# Nanobody interface mutations against a RimI-like acetylase

A tyrosine set between two prolines marks one loop of the binding site on the target, a ribosomal protein S18 acetylase RimI-like enzyme from Actinomycetota. The binder is a nanobody (VHH). All structures and effects on binding described here are computed, not measured.

Target sequence: MTAIPSPVAREEVRVRPRRPADVAPLGEVLAAQQPASGYPHRWPLPYPVAEFVVRADEEAAWVAEVAGRPVGHVSVTTVRDDRHGAIWSAGSGRPVAELGCVSVLFVAPDVQGRGVGGLLLDTAVAHLRSTGRTPVLDVDRHDGVAHAVYLHKGWRVVGEARFEWQHPGAPPARMLVLP

Starting binder sequence: QVQLVETGGGLVQPGGSLRLSCTASGFTFKDYFMNWVRQAPGKGLEWLSGISAKDEYIYYADSVKGRFTISRDNAKNTLYLQMNSLQPDDTAVYFCAKLGSGSGGSSGPDYEKIYWGQGTQVTVSS

Backbone model:
Amino acid sequence: MTAIPSPVAREEVRVRPRRPADVAPLGEVLAAQQPASGYPHRWPLPYPVAEFVVRADEEAAWVAEVAGRPVGHVSVTTVRDDRHGAIWSAGSGRPVAELGCVSVLFVAPDVQGRGVGGLLLDTAVAHLRSTGRTPVLDVDRHDGVAHAVYLHKGWRVVGEARFEWQHPGAPPARMLVLP
Amino acid sequence: QVQLVETGGGLVQPGGSLRLSCTASGFTFKDYFMNWVRQAPGKGLEWLSGISAKDEYIYYADSVKGRFTISRDNAKNTLYLQMNSLQPDDTAVYFCAKLGSGSGGSSGPDYEKIYWGQGTQVTVSS
Repeated sequence: MTAIPSPVAREEVRVRPRRPADVAPLGEVLAAQQPASGYPHRWPLPYPVAEFVVRADEEAAWVAEVAGRPVGHVSVTTVRDDRHGAIWSAGSGRPVAELGCVSVLFVAPDVQGRGVGGLLLDTAVAHLRSTGRTPVLDVDRHDGVAHAVYLHKGWRVVGEARFEWQHPGAPPARMLVLP
Repeated sequence: QVQLVETGGGLVQPGGSLRLSCTASGFTFKDYFMNWVRQAPGKGLEWLSGISAKDEYIYYADSVKGRFTISRDNAKNTLYLQMNSLQPDDTAVYFCAKLGSGSGGSSGPDYEKIYWGQGTQVTVSS
């Protein structure tokens, strides 16, 4: 009789609410993944990286972790009643108050391609659905992996808009809704 | 309109202490990340410390860690910086700062709308 111990899944991913102690490690993850992803669009940031991660208008935020180490992030932020919110509202057929924005979604380079980003996205979407909100987001890289993933998951382009943080000459960001 | 008013600066001996205050109006103070920034003569801006909306996250620059303490009183719309063990290199104009915010997943705080007060002078005279 040969009993082989089951290998512990050392790459098992856990998603949980963000804690204050996560912010510094998440800032390092953001910096490490930025060159390949082009996210954030404006880099280096002209303000502390922690303020990109911890948004004034956030409603909730989650972290993906592996063996206690933060490896990914997502948050839900408020949709403002402004020209951007108007585009999402028109495209979804829902008033701005019934929308919620998936924001600050990124994963560490060493876990890319393992479905961690999708798990984080699904977590944010589930939160929004549970509160009767329609998910929205914007994407500035039209040819990037993230944009292709959103389209595959049923997100629809409902318009385009420029944001003040975009480089001159960059194409407008695409505005997406998840029906 | 956003207004930020810094007070509490002055002349102090090396090793001394000062407490800066920043009174905010024109926005919902309790909902925003707030920062202290300084500019020494002939130098660029230095981001010293920041505190999130619910005091859940605080950062300090290495130059002030252990000596300065940031805090906020959301009921009074006031941000504080307790400065201890002051040295001549701390001589600067001190500002509180609020960043704008963007929308959507690609956006971040709207940097082109950084709100500052007029600042308060701190002079550490040896």

Numbering runs sequentially along each chain and follows no antibody scheme. The loop tyrosine is target Tyr47, initially met by binder Leu99, Pro109 and Tyr111 of CDR3. In CDR1, Phe33 and Asn35 meet target Glu51, while CDR2 Tyr57 rests on target Val23 and Ala50. Binder Ser106 reaches target Asp138 on a strand.

All mutations are in the binder. Each variant is built on the running best, initially the starting design, and its mutations are carried forward only if it scores above that design.

## 1. Phe33 to Trp and Lys54 to Arg

With Phe33 to Trp in CDR1 and Lys54 to Arg in CDR2, the variant scores above the starting design and becomes the running best. Trp33 keeps the packing on target Glu51 and Val54, adds Ala50, and hydrogen-bonds to the Val54 backbone, which a phenyl ring cannot do. Binder Tyr57 gains a hydrogen bond to target Arg18. Arg54 only grazes target Glu58, so the indole is the likelier contributor, although neither mutation is isolated.

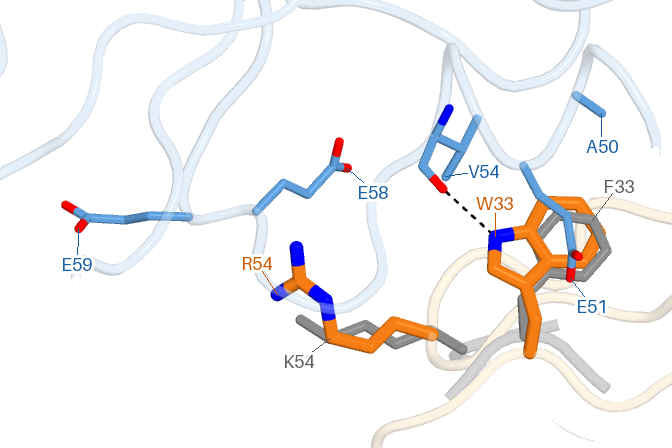
Phe33 to Trp and Lys54 to Arg, with old side chains gray, new ones orange and target residues, including Ala50, Glu51, Val54 and Glu58, blue. Each close-up shows one of several predicted models, with close polar atoms joined by dashes; the text follows the consensus of the predictions, so the two can differ.

## 2. Asp110 to Ser and Tyr111 to Phe

The CDR3 pair Asp110 to Ser and Tyr111 to Phe scores below the running best. Tyr111 hydrogen-bonds to target Arg42 and lies against Pro46, Tyr47 and Trp165, whereas Phe111 keeps only Pro46. Binder position 110 trades target Glu164 for Trp165, and the pose shifts. The missing hydroxyl may have helped to orient the loop.

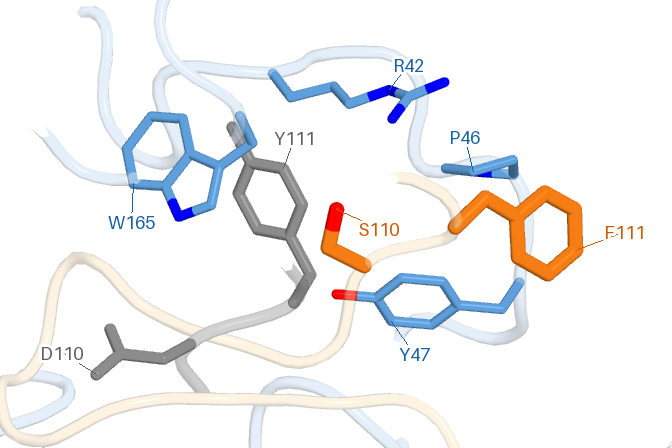
Asp110 to Ser and Tyr111 to Phe near target Arg42, Pro46, Tyr47 and Trp165, with the old binder laid onto the new pose.

## 3. Tyr57 to Pro and Asp110 to Trp

Combining Tyr57 to Pro with Asp110 to Trp gives a score below the running best. Proline retains target Val23 and Val54 but loses the tyrosine's hydrogen bond to Arg18 and its packing on Arg19 and Pro20. Trp110 gives up target Glu164 for glancing contacts, so its bulk apparently offers little compensation.

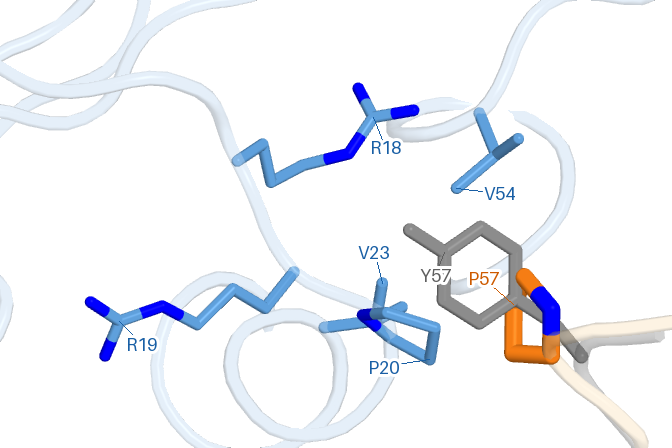
Tyr57 to Pro beside target Arg18, Arg19, Pro20, Val23 and Val54.

## 4. Tyr57 to Lys and Ser106 to Tyr

Tyr57 to Lys and Ser106 to Tyr together score far below the running best. The binder cannot be placed reliably, leaving only the old contacts to interpret. Ser106 forms side-chain or backbone hydrogen bonds with target Tyr39, Val102, Val104 and Asp138. A large ring may disturb this network, while Lys57 would bring positive charge toward target Arg18.

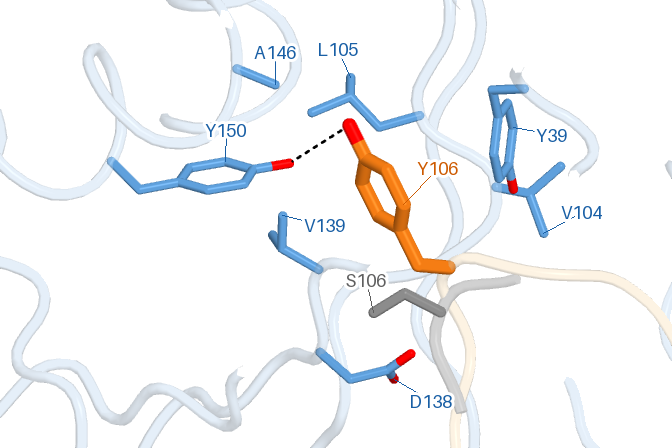
Ser106 to Tyr among target Tyr39, Val104, Asp138 and Tyr150.

## 5. Leu99 to Gly and Ser106 to Asn

The variant carrying Leu99 to Gly and Ser106 to Asn scores below the running best. Glycine removes the leucine's packing on target Tyr47 and Glu51. Asn106 remains well connected to target Tyr39, Val104 and Asp138 but lacks the serine's bonds to the Val102 and Asp138 backbones. Either loss could account for the drop.

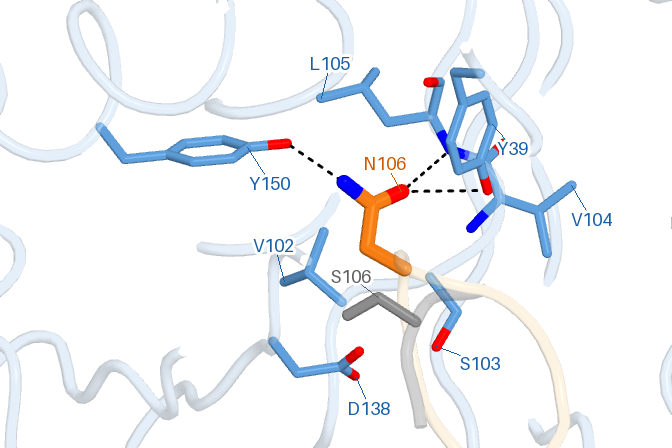
Ser106 to Asn with target Tyr39, Val102, Ser103, Val104 and Asp138.

## 6. Tyr57 to Arg and Tyr59 to Trp

In CDR2, Tyr57 to Arg and Tyr59 to Trp put the score far below the running best. Arg57 contacts only target Val23, and Trp59 lies on target Ala50 where the tyrosine lay on Pro48. A flexible cation is probably a poor substitute for a ring on this nonpolar patch bordered by arginines.

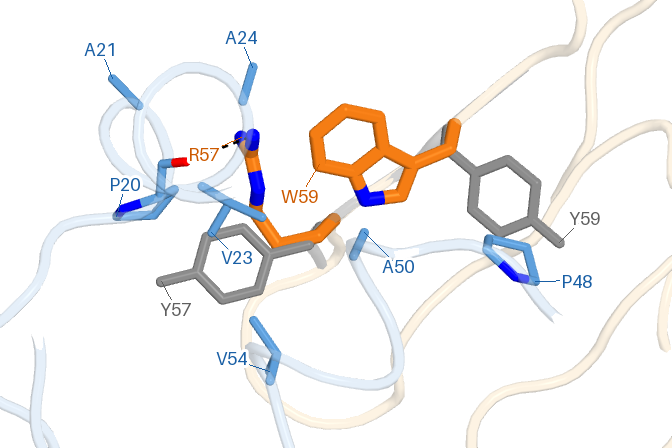
Tyr57 to Arg and Tyr59 to Trp near target Pro20, Val23, Pro48 and Ala50.

## 7. Trp33 to Phe and Gly108 to Ile

When Trp33 to Phe accompanies Gly108 to Ile in CDR3, the variant scores far below the running best. No dependable arrangement of the complex emerges. Phenylalanine cannot bond to the target Val54 backbone, yet the starting design docks with it. This suggests an added cost from isoleucine, which may crowd target Phe52, Arg55 and Trp165 where glycine merely brushes them.

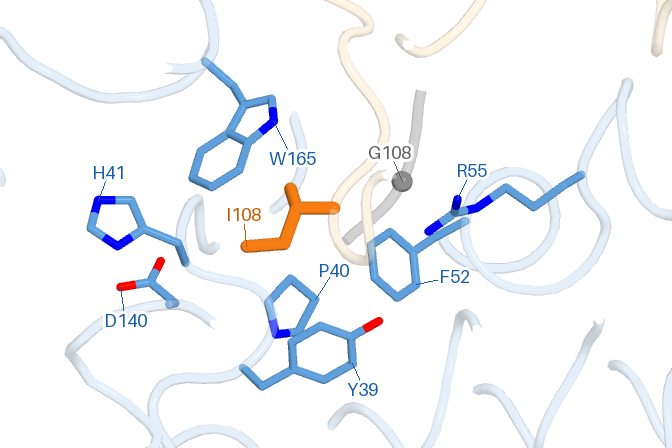
Gly108 to Ile amid target Tyr39, Phe52, Arg55 and Trp165.

## 8. Ser106 to Tyr and Tyr111 to Asn

Ser106 to Tyr, now paired with Tyr111 to Asn, scores below the running best. In a shifted pose, Tyr106 reaches target His41 and Asp140 but loses most of the serine's hydrogen bonds. Asn111 surrenders the contacts with target Arg42, Pro46 and Tyr47. Since Tyr106 can be accommodated here, Lys57 probably contributes to the larger drop in variant 4.

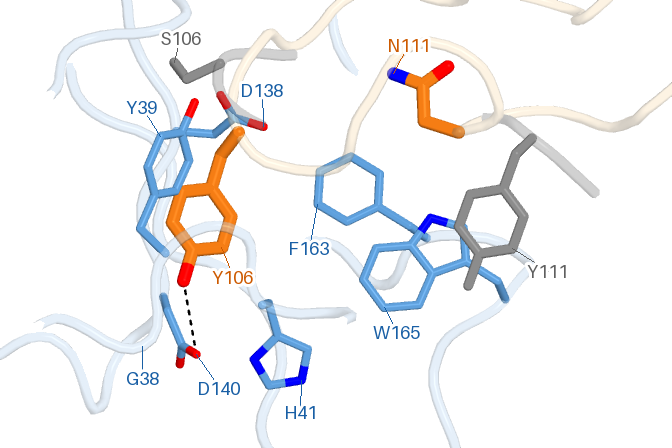
Ser106 to Tyr and Tyr111 to Asn with target Tyr39, His41, Asp138, Asp140 and Trp165.

## 9. Gly104 to Thr and Ser106 to Lys

Gly104 to Thr and Ser106 to Lys, both in CDR3, score below the running best. Thr104 packs against target Arg80 but loses the glycine's backbone bond to Trp165. Lys106 preserves the bonds made by its own backbone and loses those of the serine hydroxyl. A positive charge beside target Asp138 seems insufficient to offset these changes.

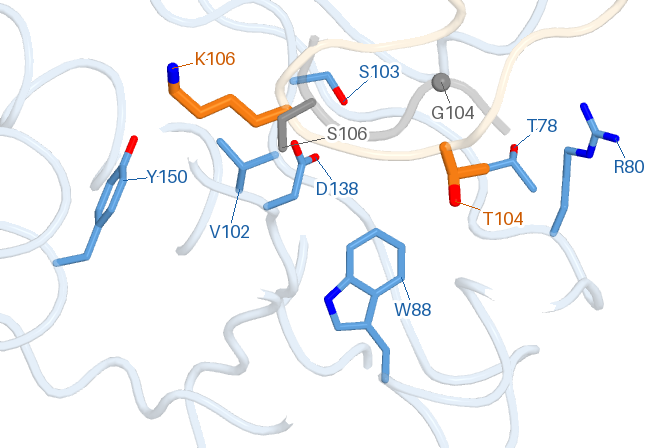
Gly104 to Thr and Ser106 to Lys near target Arg80, Trp88, Val102 and Asp138.

## 10. Arg54 to Lys and Glu112 to Asp

After Arg54 to Lys and Glu112 to Asp, the score falls below the running best. Both mutations conserve charge, but neither new residue holds a steady contact. Shortening Glu112 in CDR3 removes a close approach of like charges with target Glu164, along with the packing there. That packing, or the light touch of Arg54 on target Glu58, may matter more than the repulsion.

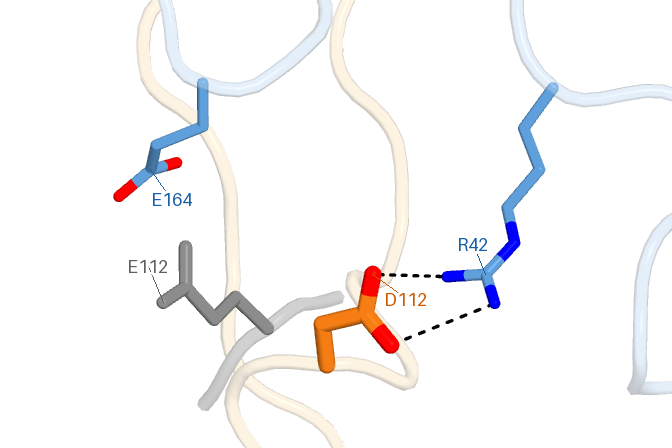
Glu112 to Asp beside target Arg42 and Glu164.

## 11. Trp33 to Tyr and Asp55 to Tyr

Trp33 to Tyr with Asp55 to Tyr scores far below the running best. Tyr33 retains target Glu51 and Val54 but loses Ala50 and the backbone hydrogen bond, and binder Tyr57 releases target Arg18. In CDR2, Tyr55 removes a negative charge near target Glu58 without forming a lasting contact. Aromatic character alone appears insufficient at position 33.

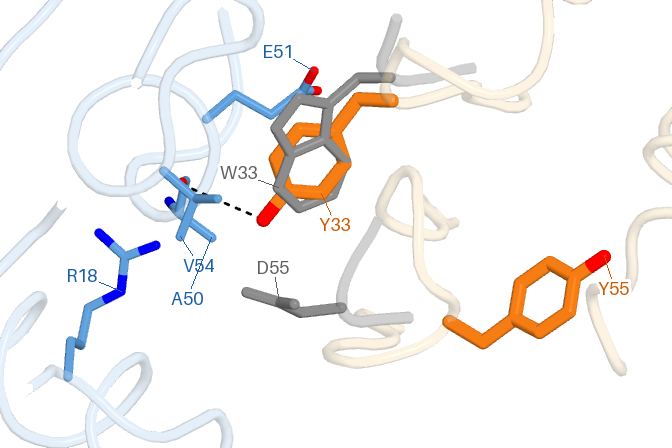
Trp33 to Tyr and Asp55 to Tyr with target Arg18, Ala50, Glu51 and Val54.

## 12. Trp33 to Lys and Tyr57 to Trp

The combination of Trp33 to Lys and Tyr57 to Trp scores far below the running best. Its placement is too uncertain to assign contacts. Both replaced rings pack on target Val54 and each supplies a hydrogen bond, so changing them together plausibly dismantles a shared anchor.

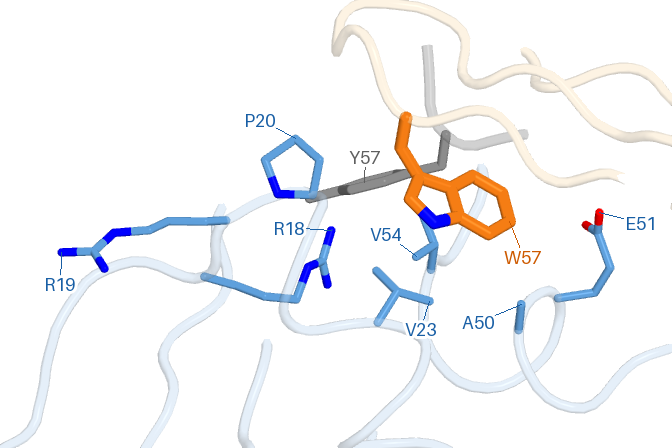
Tyr57 to Trp near target Arg18, Pro20, Val23 and Val54.

## 13. Leu99 to Phe and Ser106 to Gly

With Leu99 to Phe and Ser106 to Gly, the variant scores far below the running best. Phe99 meets target Tyr47 and Glu51 as leucine does, although binder framework residue Trp47 loses its contact with that tyrosine. Gly106 keeps its backbone bonds but has no hydroxyl for target Val102 and Asp138. Lost bonds, added flexibility and crowding by Phe99 could all contribute.

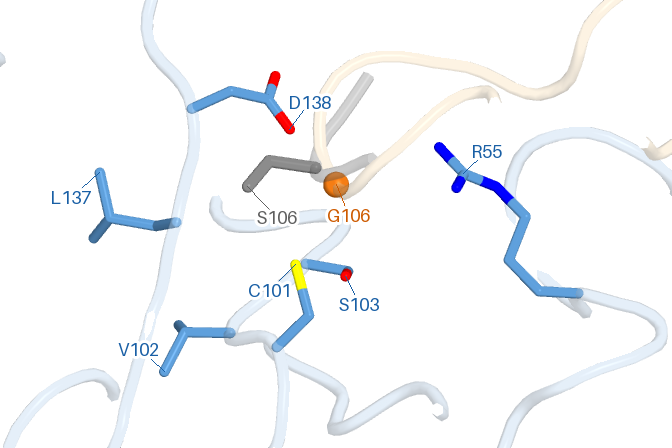
Ser106 to Gly among target Val102, Ser103, Leu137 and Asp138.

## 14. Ala53 to Pro and Glu56 to Arg

The CDR2 pair Ala53 to Pro and Glu56 to Arg scores above the running best and is carried forward. Neither original residue engages the target consistently. Pro53 now rests on target Ala56, while Arg56 skims target Pro20. Proline may also stiffen the loop, but these modest contacts explain the gain only in part.

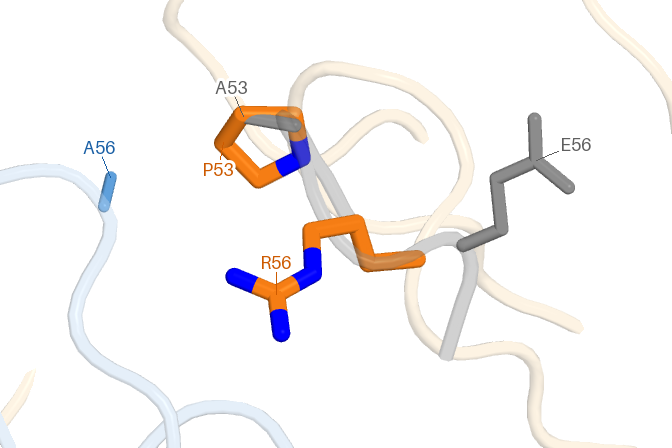
Ala53 to Pro and Glu56 to Arg with target Ala56.

## 15. Trp33 to Phe and Gly108 to Asp

Trp33 to Phe and Gly108 to Asp score far below the new running best. Phe33 loses target Ala50, Ala56 and the bond to the Val54 backbone. Asp108 gains contacts with target Phe52 and Trp165, but placing a carboxylate against aromatic rings probably carries a desolvation cost.

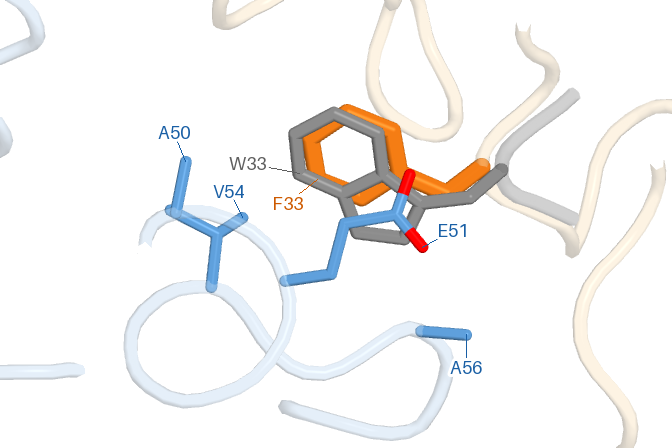
Trp33 to Phe beside target Ala50, Glu51, Val54 and Ala56.

## 16. Asp55 to Gly and Gly105 to Met

The variant bearing Asp55 to Gly and Gly105 to Met scores above the running best and replaces it. Where Gly105 of CDR3 makes only light contact, methionine packs among target His84, Trp88, Asp138, Phe163 and Met175, and its backbone bonds to Arg55. The flexible thioether seems well suited to this largely aromatic pocket. Binder position 55 has no steady contact before or after, although an effect on loop shape remains possible.

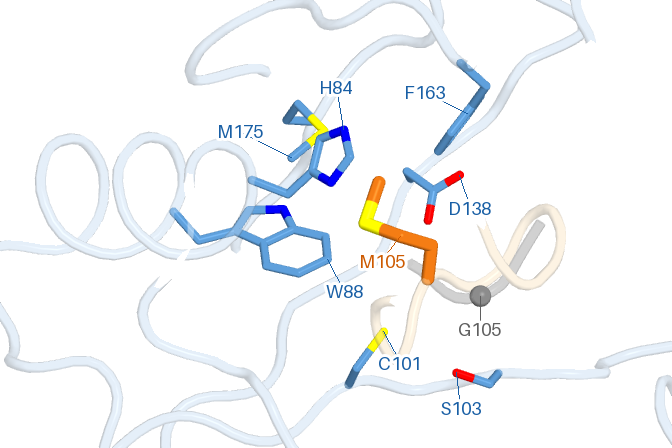
Gly105 to Met among target His84, Trp88, Asp138, Phe163 and Met175.

## 17. Asn35 to His and Pro109 to Leu

Introducing Asn35 to His and Pro109 to Leu leaves the score far below the running best. His35 preserves the hydrogen bond to target Glu51 and adds Pro48, while Leu109 keeps target Arg55 and adds Arg42, Tyr47 and Glu51. These gains do not explain the drop. Binder Met105 loses target Met175, which may reflect a changed CDR3 shape without proline.

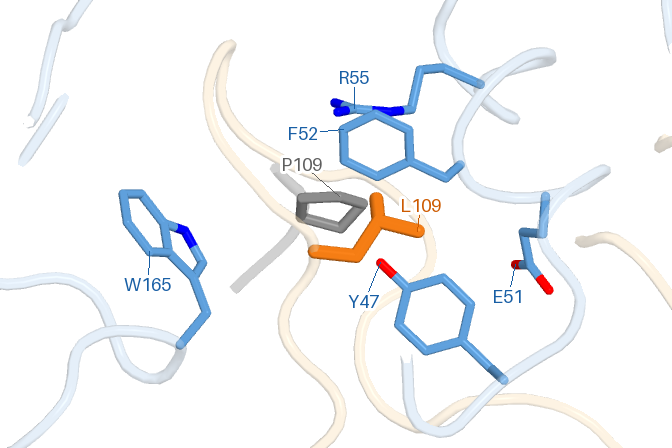
Pro109 to Leu near target Tyr47, Glu51, Phe52 and Arg55.

## 18. Pro109 to Asp and Ile114 to Met

Pro109 to Asp and Ile114 to Met, both in CDR3, score far below the running best. The model settles on no trustworthy pose. In the running best, Pro109 lies against target Arg55 and Ile114 hardly reaches target Pro46. Aspartate could in principle pair with that arginine, so the result suggests, with variant 17, that proline's backbone constraint matters more.

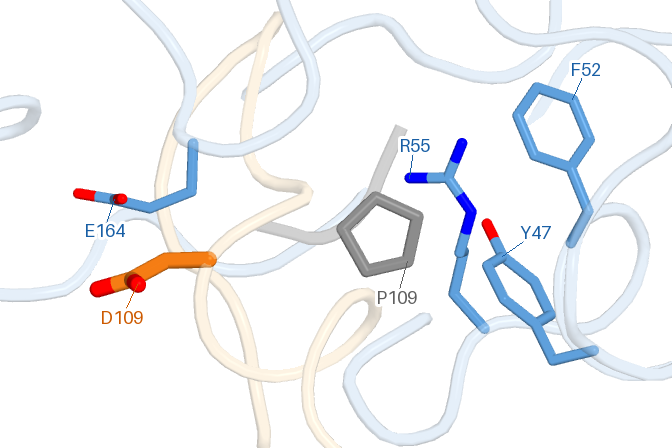
Pro109 to Asp near target Tyr47, Phe52, Arg55 and Glu164, with the variant laid onto the earlier design's pose.

## Final design and target preferences

Variant 16 is the overall best, scoring far above the starting design with a confidently predicted interface. It carries Phe33 to Trp, Ala53 to Pro, Lys54 to Arg, Asp55 to Gly, Glu56 to Arg and Gly105 to Met.

Final binder sequence: QVQLVETGGGLVQPGGSLRLSCTASGFTFKDYWMNWVRQAPGKGLEWLSGISPRGRYIYYADSVKGRFTISRDNAKNTLYLQMNSLQPDDTAVYFCAKLGSGSGMSSGPDYEKIYWGQGTQVTVSS

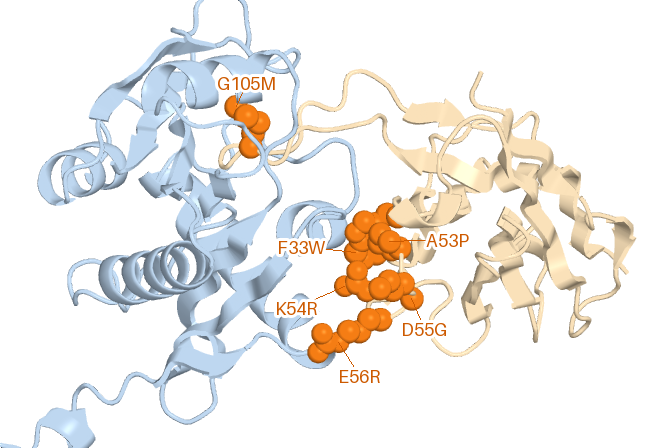
The final complex, with the target pale blue, the binder pale orange and side chains that differ from the start as orange spheres.

Because the mutations come in pairs, preferences at single positions are inferences. Around target Val54, the predictions favor binder rings that both pack and hydrogen-bond: Trp33 to the target backbone and Tyr57 to target Arg18, with Pro53 alongside. Binder Trp47, Tyr59, Leu99 and Tyr111 cover the target's Tyr47 loop, and binder Asn35 supplies a polar partner for target Glu51.

In CDR3, they favor a flexible hydrophobic residue such as Met105 in the pocket lined by target Trp88 and Phe163, and the small hydroxyl side chain of Ser106 beside target Asp138. Binder Gly108 and Pro109 probably maintain the loop's shape. The predictions disfavor smaller rings at binder position 33, positive charge at 33 or 57, replacement of the serine at 106 or the tyrosine at 111, added bulk at 108, and loss of the proline at 109, even when the substitute makes more contacts.